# Reshaping an antibody interface with an Acinetobacter helix-turn-helix regulator

The starting design is an antibody Fv that sits against the helices and loops of a helix-turn-helix transcriptional regulator from Acinetobacter. Every structure and outcome here comes from computation, and none from laboratory measurement.

Target sequence: MTYKDEFFPLEGTLFLEKCAALIKEERLSRKLRQQDICEMVNISLSTFKRLEQASPKVELGSFIKVLWYLNILDDISKVLPTPNKDIDSQRVRLKKISWEDF

Starting design: VH: DVQLQESGPSLVKPSQTLSLTCSVTGDSVTSRAWSWIRKFPGNRLEYMGYVDNDGGTDYNPSLKSRISITRDTSKNQYYLDLNSVTTEDTATYYCANWSLEYWGQGTLVTVSA VL: DIVLTQSPATLSVTPGNSVSLSCRASQSKPNFIHWYQQKSHESPRLLIKFTNFLESGIPSRFSGSGSGTDFTLSINSVETEDFGMYFCQQYHGAHPTFGGGTKLEIK

This is the structural model for those sequences.
Amino acid sequence: MTYKDEFFPLEGTLFLEKCAALIKEERLSRKLRQQDICEMVNISLSTFKRLEQASPKVELGSFIKVLWYLNILDDISKVLPTPNKDIDSQRVRLKKISWEDF
Amino acid sequence: DVQLQESGPSLVKPSQTLSLTCSVTGDSVTSRAWSWIRKFPGNRLEYMGYVDNDGGTDYNPSLKSRISITRDTSKNQYYLDLNSVTTEDTATYYCANWSLEYWGQGTLVTVSA
Amino acid sequence: DIVLTQSPATLSVTPGNSVSLSCRASQSKPNFIHWYQQKSHESPRLLIKFTNFLESGIPSRFSGSGSGTDFTLSINSVETEDFGMYFCQQYHGAHPTFGGGTKLEIK
């Protein structure tokens, strides 16, 4: 079975809806049309429309550029914890498996 | 590549309408917003306004009663009309896209009697 | 509505020396400043967008920096082709505003 009818977490949907609302609110407060932002950050209008529709399928780079242009990205970044966990290994090691077992 | 070229008269009398044309090549006038900017003697730049890809306009409030920006999609051109000019409207006029990446060469318009 | 004040109005420099041009915004609303060069009888040429992103084809001796209300264009080792007018420009909304310009001239 493929995941073409794939799972997407409810918390992710709610997050994207909040981002879409913030994007639309900030755009309108600046009296910008969708096309204005698209021209500034070099993304297609169809991509921008999907951002404001909270689509989970928008390219991450396009999403980040819009958040950055509208000064929303900094607000999100401030709430992320600084990476500083003490990690024993840079990778997870697999147990050695003999090919004869397969 | 996108190219823009201004055309129109170089001399206009006071109280007349200044009319300029911008010819766009390498892009469609309907693909983005297009602007007019002018530079006065003494090097001050003033943004005048734009026409968007749907034909909507937005103008500098200082010019709103006198300015009109229009387009002709069949000719791939857009236009500036500035009414009731005075000698203070003497400037070099530029067309450009809205993000101001592509500029025309500019055309000097002198307003004098 | 947002005024950009450029200083100095004129800057005289010997080729090979480095300079910095100032642009101050009247409000901290614009996060970004764009920089243009205009030589005599030419149209403005975009040098730097979004404060510090160098446009393709612009020499690496140009750089931009700043935040809040204070922004700077730096030119390391000025060359004779660099003389001319420099303008800063901002977008907070749909209508840009420009600084009054700095003339860079040979000393």
């Amino acid at each position: 079975m493929t995941y073409k009818d794939e799972f997407f977490p409810l918390e992710g949907t709610l997050f994207l809806e909040k981002c879409a609302a913030l994007i639309k609110e900030e755009r309108l407060s600046r009296k910008l049309r969708q096309q204005d932002i698209c021209e500034m950050v070099n993304i297609s209008l169809s991509t921008f429309k999907r951002l404001e529709q909270a689509s989970p399928k928008v390219e991450l780079g396009s999403f980040i550029k819009v958040l950055w242009y509208l000064n929303i990205l900094d607000d999100i970044s401030k709430v992320l914890p600084t990476p500083n966990k003490d990690i024993d290994s840079q990778r997870v090691r697999l147990k050695k498996i003999s090919w004869e077992d397969f | 590549d996108v190219q823009l070229q201004e055309s129109g008269p170089s001399l206009v009398k006071p109280s007349q309408t200044l009319s300029l044309t911008c010819s766009v090549t390498g892009d469609s006038v309907t693909s983005r917003a297009w602007s007019w900017i002018r530079k006065f003697p003494g090097n001050r730049l003033e943004y005048m306004g734009y026409v968007d890809n749907d034909g909507g306009t937005d103008y500098n409030p200082s010019l709103k009663s006198r300015i009109s920006i229009t387009r002709d999609t069949s000719k791939n051109q857009y236009y500036l009309d500035l009414n009731s000019v005075t000698t203070e409207d003497t400037a070099t006029y530029y067309c450009a896209n809205w993000s101001l990446e592509y500029w025309g060469q500019g055309t000097l318009v002198t307003v004098s009697a | 509505d947002i005024v950009l004040t450029q200083s100095p109005a004129t800057l005289s420099v010997t080729p090979g020396n480095s300079v910095s041009l100032s642009c101050r915004a009247s409000q901290s609303k614009p996060n970004f400043i764009h920089w243009y060069q205009q030589k005599s009888h030419e149209s403005p040429r975009l040098l730097i967008k979004f404060t510090n992103f160098l446009e393709s084809g612009i020499p690496s001796r140009f750089s931009g920096s700043g935040s809040g209300t204070d922004f700077t264009l730096s030119i390391n080792s000025v060359e004779t082709e660099d003389f001319g007018m420099y303008f800063c420009q901002q977008y907070h909304g749909a209508h840009p505003t420009f600084g009054g310009g700095t003339k860079l001239e040979i000393k």

Binder residues carry H: or L: for the heavy or light chain and are numbered sequentially along each. Residues without a prefix belong to the target.

The heavy chain meets a largely polar patch. H:Asp52 forms a salt bridge with Arg33, H:Asn53 hydrogen-bonds to Gln35, and H:Asn97 and H:Ser99 both hydrogen-bond to Glu39. H:Trp98 lies across Asp36, Glu39 and Met40. In the light chain, L:Phe32, L:Phe50, L:Phe53 and L:Tyr91 together cover Met40, Trp68 and Tyr69, while L:Asn31 meets Asn71 and L:His92 rests against Arg30.

Each variant is made from, and compared with, the best design so far, called the reference.

## H:S99K

What does lysine do in place of this CDR-H3 serine? H:S99K is predicted to bind far more weakly. The serine lies against Glu39 and hydrogen-bonds to it through both backbone and side chain. Lysine might seem a natural partner for glutamate, yet the variant has no reliable modelled pose, perhaps because the long side chain does not fit.

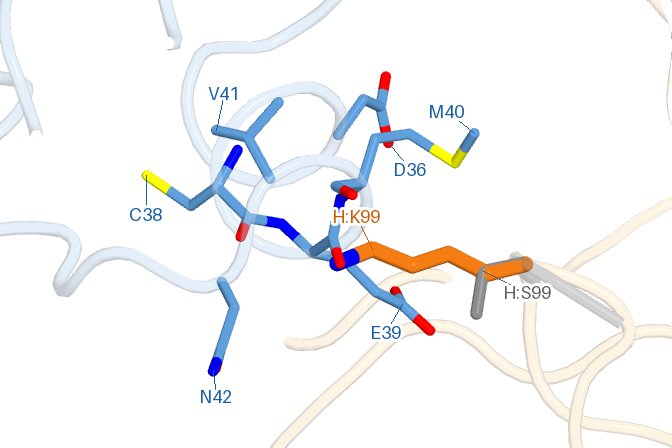
H:S99K laid onto the earlier pose near Asp36, Glu39 and Met40, with the old side chain gray, the new one orange and target residues blue. Here and below, any dashes link polar atoms that lie close in one sampled model; only those that persist from model to model count as bonds in the text.

## L:H92N

How does asparagine compare with histidine in CDR-L3? With L:H92N, the modelled interaction gets much weaker. The histidine rests against Arg30, whereas the variant cannot be placed with confidence. Asparagine keeps the polarity but lacks the ring, which may be what suits the arginine.

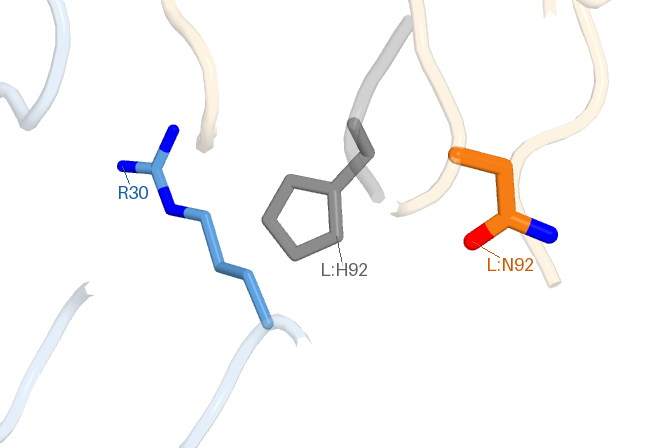
L:H92N beside the target's Arg30.

## H:W98Y

What follows from a smaller aromatic in CDR-H3? H:W98Y is expected to enhance affinity and becomes the reference. Tyrosine covers Asp36, Glu39 and Met40, as tryptophan does. H:Tyr50 gains a hydrogen bond to Asp36, while H:Asn97 and H:Ser99 lose theirs to Glu39. The smaller ring may let the loops settle more comfortably, even at the cost of those bonds.

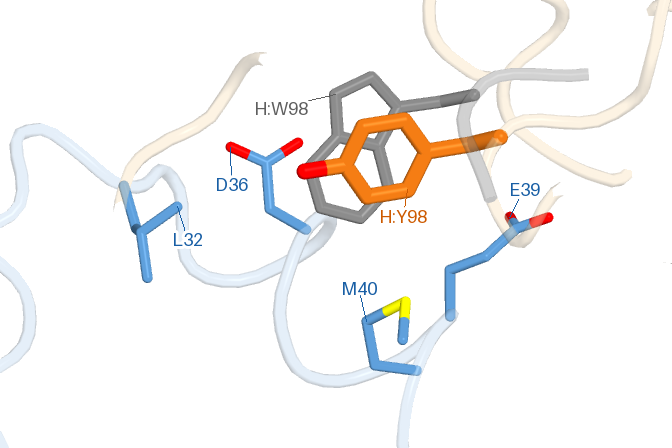
H:W98Y with Leu32, Asp36, Glu39 and Met40.

## H:G56D

What does a negative charge do in CDR-H2? H:G56D leaves predicted affinity about the same and is not kept. Glycine only grazes Arg33, and so does aspartate, although H:Asn53 gains a hydrogen bond to Gln35. Being near an opposite charge does not guarantee a salt bridge.

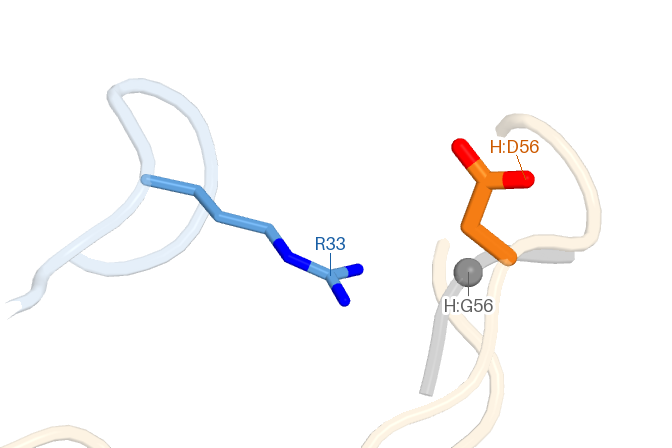
H:G56D near Arg33.

## L:F32I

How does isoleucine fare in place of phenylalanine in CDR-L1? L:F32I is predicted to bind far more weakly. The phenylalanine nestles against Trp68 and Tyr69, and with isoleucine no dependable pose emerges. Both side chains are hydrophobic, so the flat ring's fit to these aromatics probably matters.

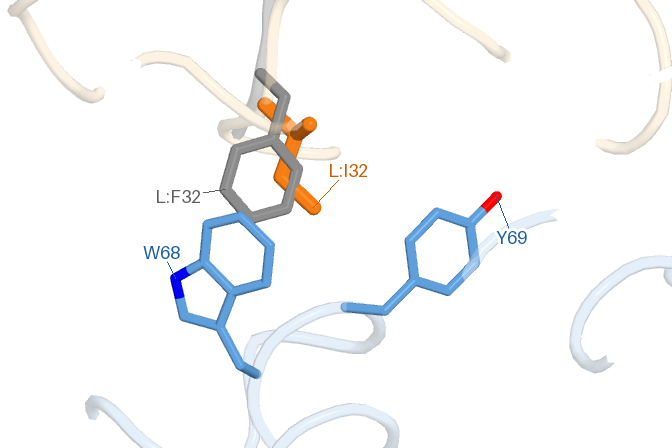
L:F32I beside Trp68 and Tyr69.

## H:S99Q

What about a longer, uncharged side chain in CDR-H3? H:S99Q is expected to reduce affinity sharply. In this reference the serine only brushes Glu39 and Met40, yet glutamine leaves the binding mode uncertain. Because glutamine is neutral, size is a likelier shared problem with lysine than charge.

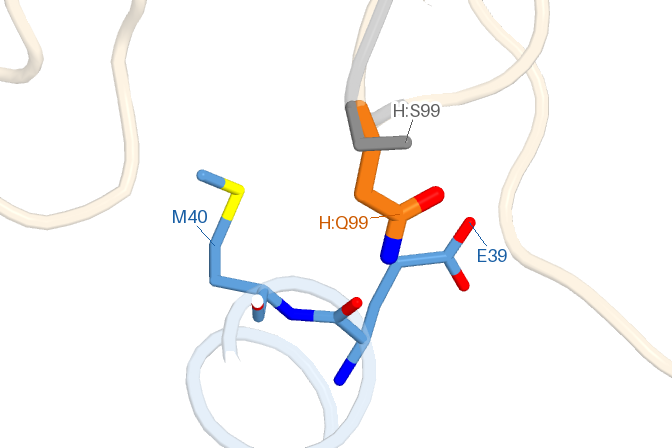
H:S99Q laid onto the earlier pose near Glu39 and Met40.

## H:N53L

What happens when this CDR-H2 asparagine becomes hydrophobic? The modelled interaction gets weaker with H:N53L. Both side chains make only glancing contact with Gln35, so the contacts do not explain the drop. Leucine may simply be less suited to these polar surroundings.

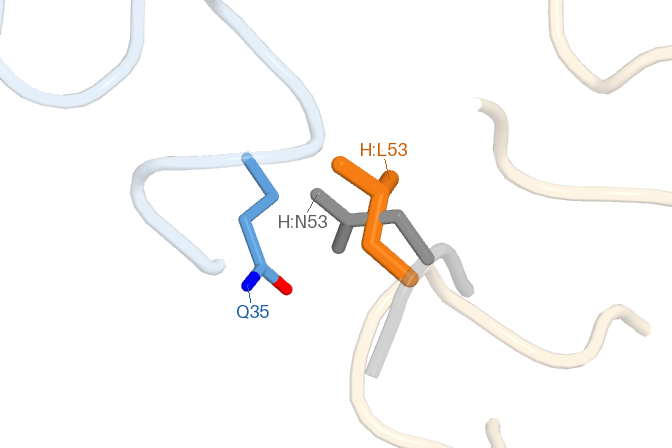
H:N53L near Gln35.

## H:S99K alongside H:Tyr98

How does lysine behave with tyrosine as its neighbour? H:S99K is again predicted to bind far more weakly. The serine's light contact with Glu39 and Met40 gives way to a complex with no trustworthy pose. Here the serine has no hydrogen bonds to Glu39 to lose, which strengthens the case for limited room.

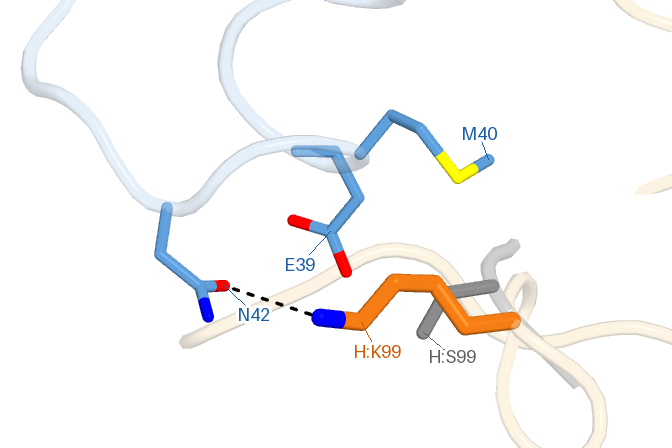
H:S99K with Glu39, Met40 and Asn42.

## L:Y91H and L:H95L

What comes of two replacements in CDR-L3? Together, L:Y91H and L:H95L are predicted to give tighter binding, and both enter the reference. L:His91 keeps the tyrosine's contact with Met40 and adds a backbone hydrogen bond to Tyr69, while H:Ser99 settles against Met40. Neither histidine nor leucine at L:95 touches the target consistently. The smaller ring at L:91 may allow a closer approach, but neither replacement is tested alone, so the credit cannot be divided.

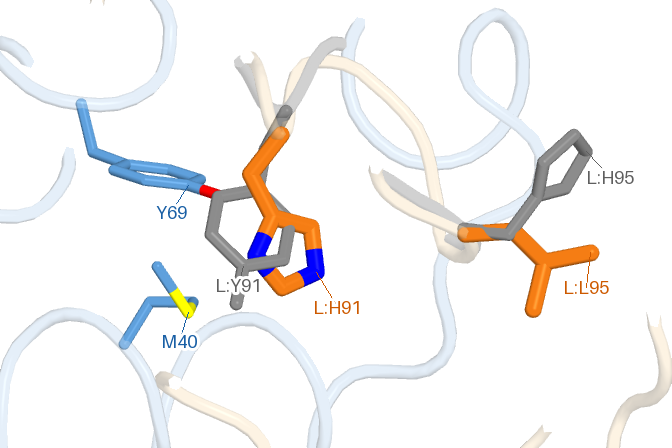
L:Y91H and L:H95L, shown with Met40 and Tyr69.

## H:T57V and L:F32P

What results from valine in CDR-H2 combined with proline in CDR-L1? With H:T57V and L:F32P, the modelled interaction gets much weaker. Valine, like threonine, only skims Arg33. Proline keeps the phenylalanine's contact with Trp68 but loses Tyr69, and L:Asn31 no longer rests on Asn71. H:Asn53 gains a hydrogen bond to Gln35. The light-chain losses suggest that proline is responsible, though the pairing prevents a firm conclusion.

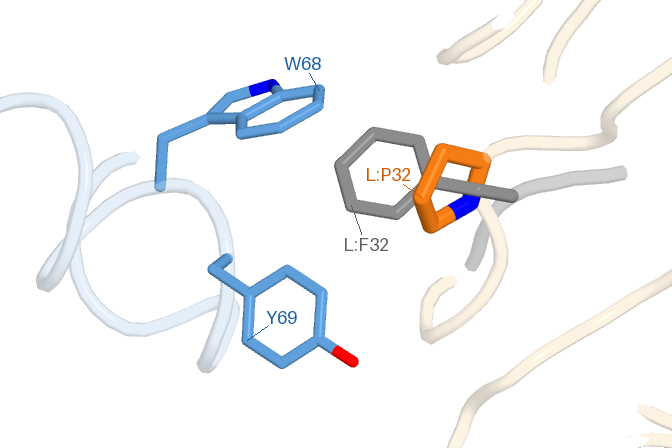
L:F32P beside Trp68 and Tyr69.

## L:G93S

What does a hydroxyl group do at this CDR-L3 glycine? L:G93S is predicted to bind about as tightly as the reference and is not carried forward. Glycine lightly touches Arg30 and Leu32, while serine hydrogen-bonds to the backbone of Arg30. The new bond may do little more than replace one to water.

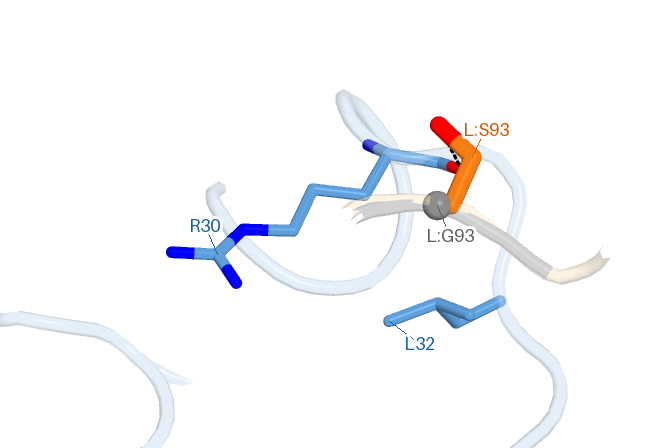
L:G93S with Arg30 and Leu32.

## H:Y98F

What if the CDR-H3 tyrosine loses its hydroxyl? H:Y98F leaves the modelled interaction essentially unchanged, so tyrosine stays. Phenylalanine covers the same Asp36, Glu39 and Met40, and H:Asp54 gains a salt bridge with Arg33. The six-membered ring appears to matter more than its hydroxyl.

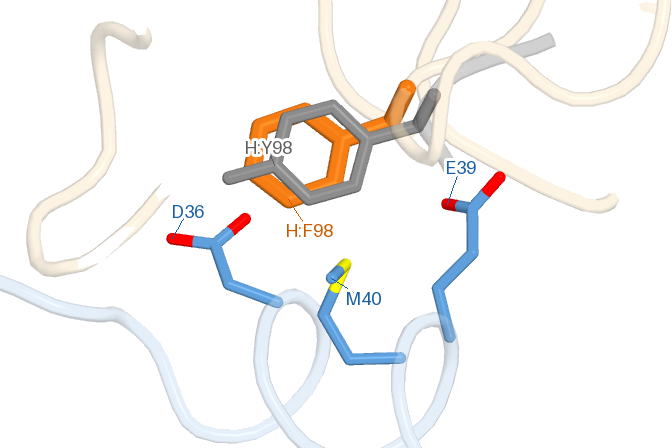
H:Y98F against Asp36, Glu39 and Met40.

## H:S99V and L:H91K

What happens when both CDR3 loops change? H:S99V with L:H91K is expected to reduce affinity greatly. In the reference, serine and histidine both contact Met40, and L:His91 makes its backbone hydrogen bond to Tyr69. The variant has no credible pose. Branched valine could crowd the site, or lysine could put a charge against the nonpolar methionine, and the two effects cannot be separated.

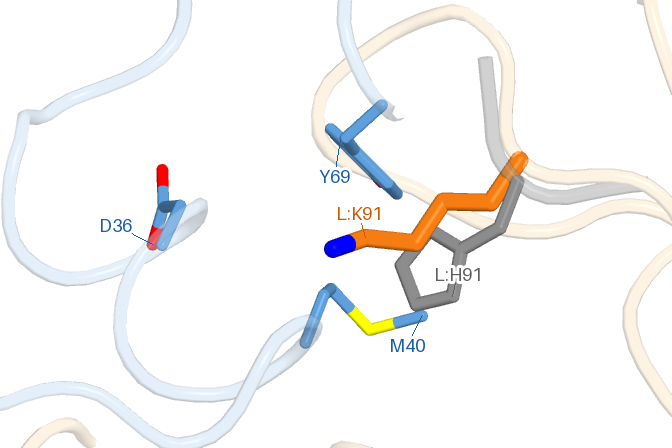
L:H91K laid onto the earlier pose near Asp36, Met40 and Tyr69.

## H:A33L

How does a larger hydrophobic side chain fare in CDR-H1? H:A33L is predicted to bind more tightly and becomes the reference. Alanine hardly reaches Glu39, whereas leucine lies against both Gln35 and Glu39. H:Arg32 also gains a salt bridge with Glu39, H:Tyr50 presses against Asp36, and H:Asn53 forms a backbone hydrogen bond to Gln35. Leucine probably fills a gap beside the carbon stems of these polar side chains, helping its neighbours engage.

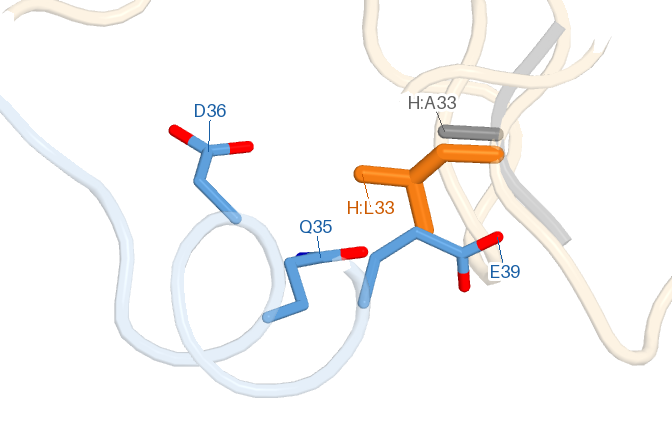
H:A33L with Gln35, Asp36 and Glu39.

## L:F50V

How does valine compare with phenylalanine in CDR-L2? The modelled interaction gets far weaker with L:F50V. Phenylalanine lies against Trp68 and Tyr69, and the variant's position on the target is unresolved. Valine probably lacks the reach and flat surface to cover both rings.

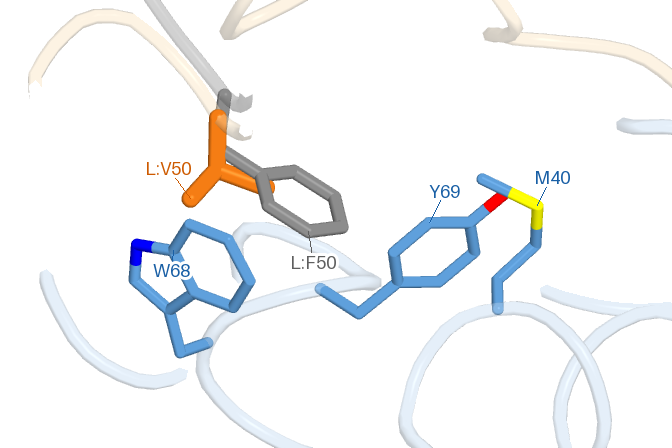
L:F50V near Met40, Trp68 and Tyr69.

## L:F32S

What does a small polar residue do in CDR-L1? L:F32S is expected to reduce affinity and is not kept. Serine retains contact with Trp68 but loses Tyr69. H:Leu33 gains contact with Asp36, L:Asn31 hydrogen-bonds to the Trp68 backbone and L:His92 to Arg30, apparently without making up for the ring. The predicted loss is milder than with isoleucine, again suggesting that shape matters beyond hydrophobicity.

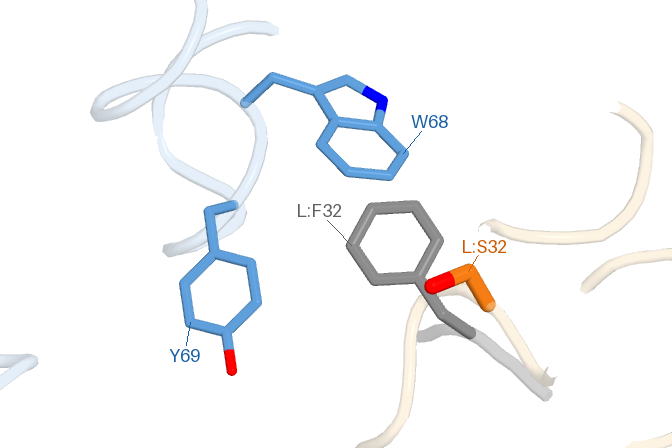
L:F32S beside Trp68 and Tyr69.

## The best design

The best design carries H:A33L, H:W98Y, L:Y91H and L:H95L. It is predicted to bind far more tightly than the starting design, and its interface is modelled with confidence.

Final design: VH: DVQLQESGPSLVKPSQTLSLTCSVTGDSVTSRLWSWIRKFPGNRLEYMGYVDNDGGTDYNPSLKSRISITRDTSKNQYYLDLNSVTTEDTATYYCANYSLEYWGQGTLVTVSA VL: DIVLTQSPATLSVTPGNSVSLSCRASQSKPNFIHWYQQKSHESPRLLIKFTNFLESGIPSRFSGSGSGTDFTLSINSVETEDFGMYFCQQHHGALPTFGGGTKLEIK

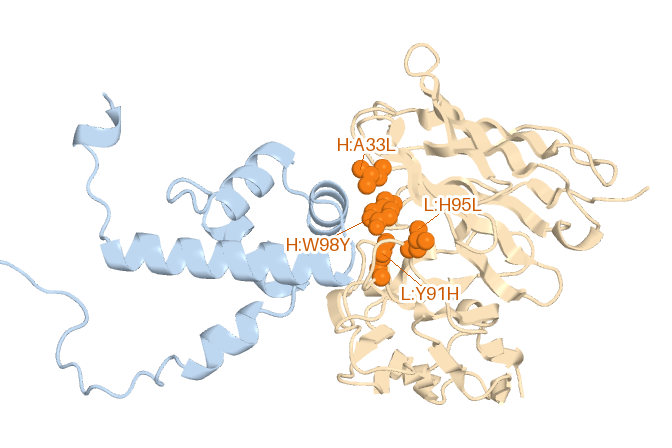
The whole final complex, with the target pale blue, the binder pale orange and side chains that differ from the start as orange spheres.

## What this target wants from a binder

The predictions favor aromatic cover for Trp68 and Tyr69, supplied by L:Phe32 and L:Phe50, with L:Phe53 alongside on Trp68. In CDR-L3, they favor histidine at L:92 against Arg30, and L:His91 against Met40 in combination with L:Leu95.

Along the helix bearing Gln35, Asp36, Glu39 and Met40, they favor a close fit: leucine at H:33, tyrosine or phenylalanine at H:98, and a small serine at H:99. Polar partners surround these, with H:Arg32 meeting Glu39, H:Tyr50 meeting Arg33 and Asp36, H:Asp52 meeting Arg33 and Gln35, and H:Asn53 meeting Gln35.

The predictions argue against removing the rings at L:32, L:50 or L:92, lengthening the side chain at H:99, or placing leucine at H:53. Extra charge at H:56 and an extra hydrogen bond at L:93 bring no clear modelled benefit, so a polar contact is best judged by how the whole interface fits around it.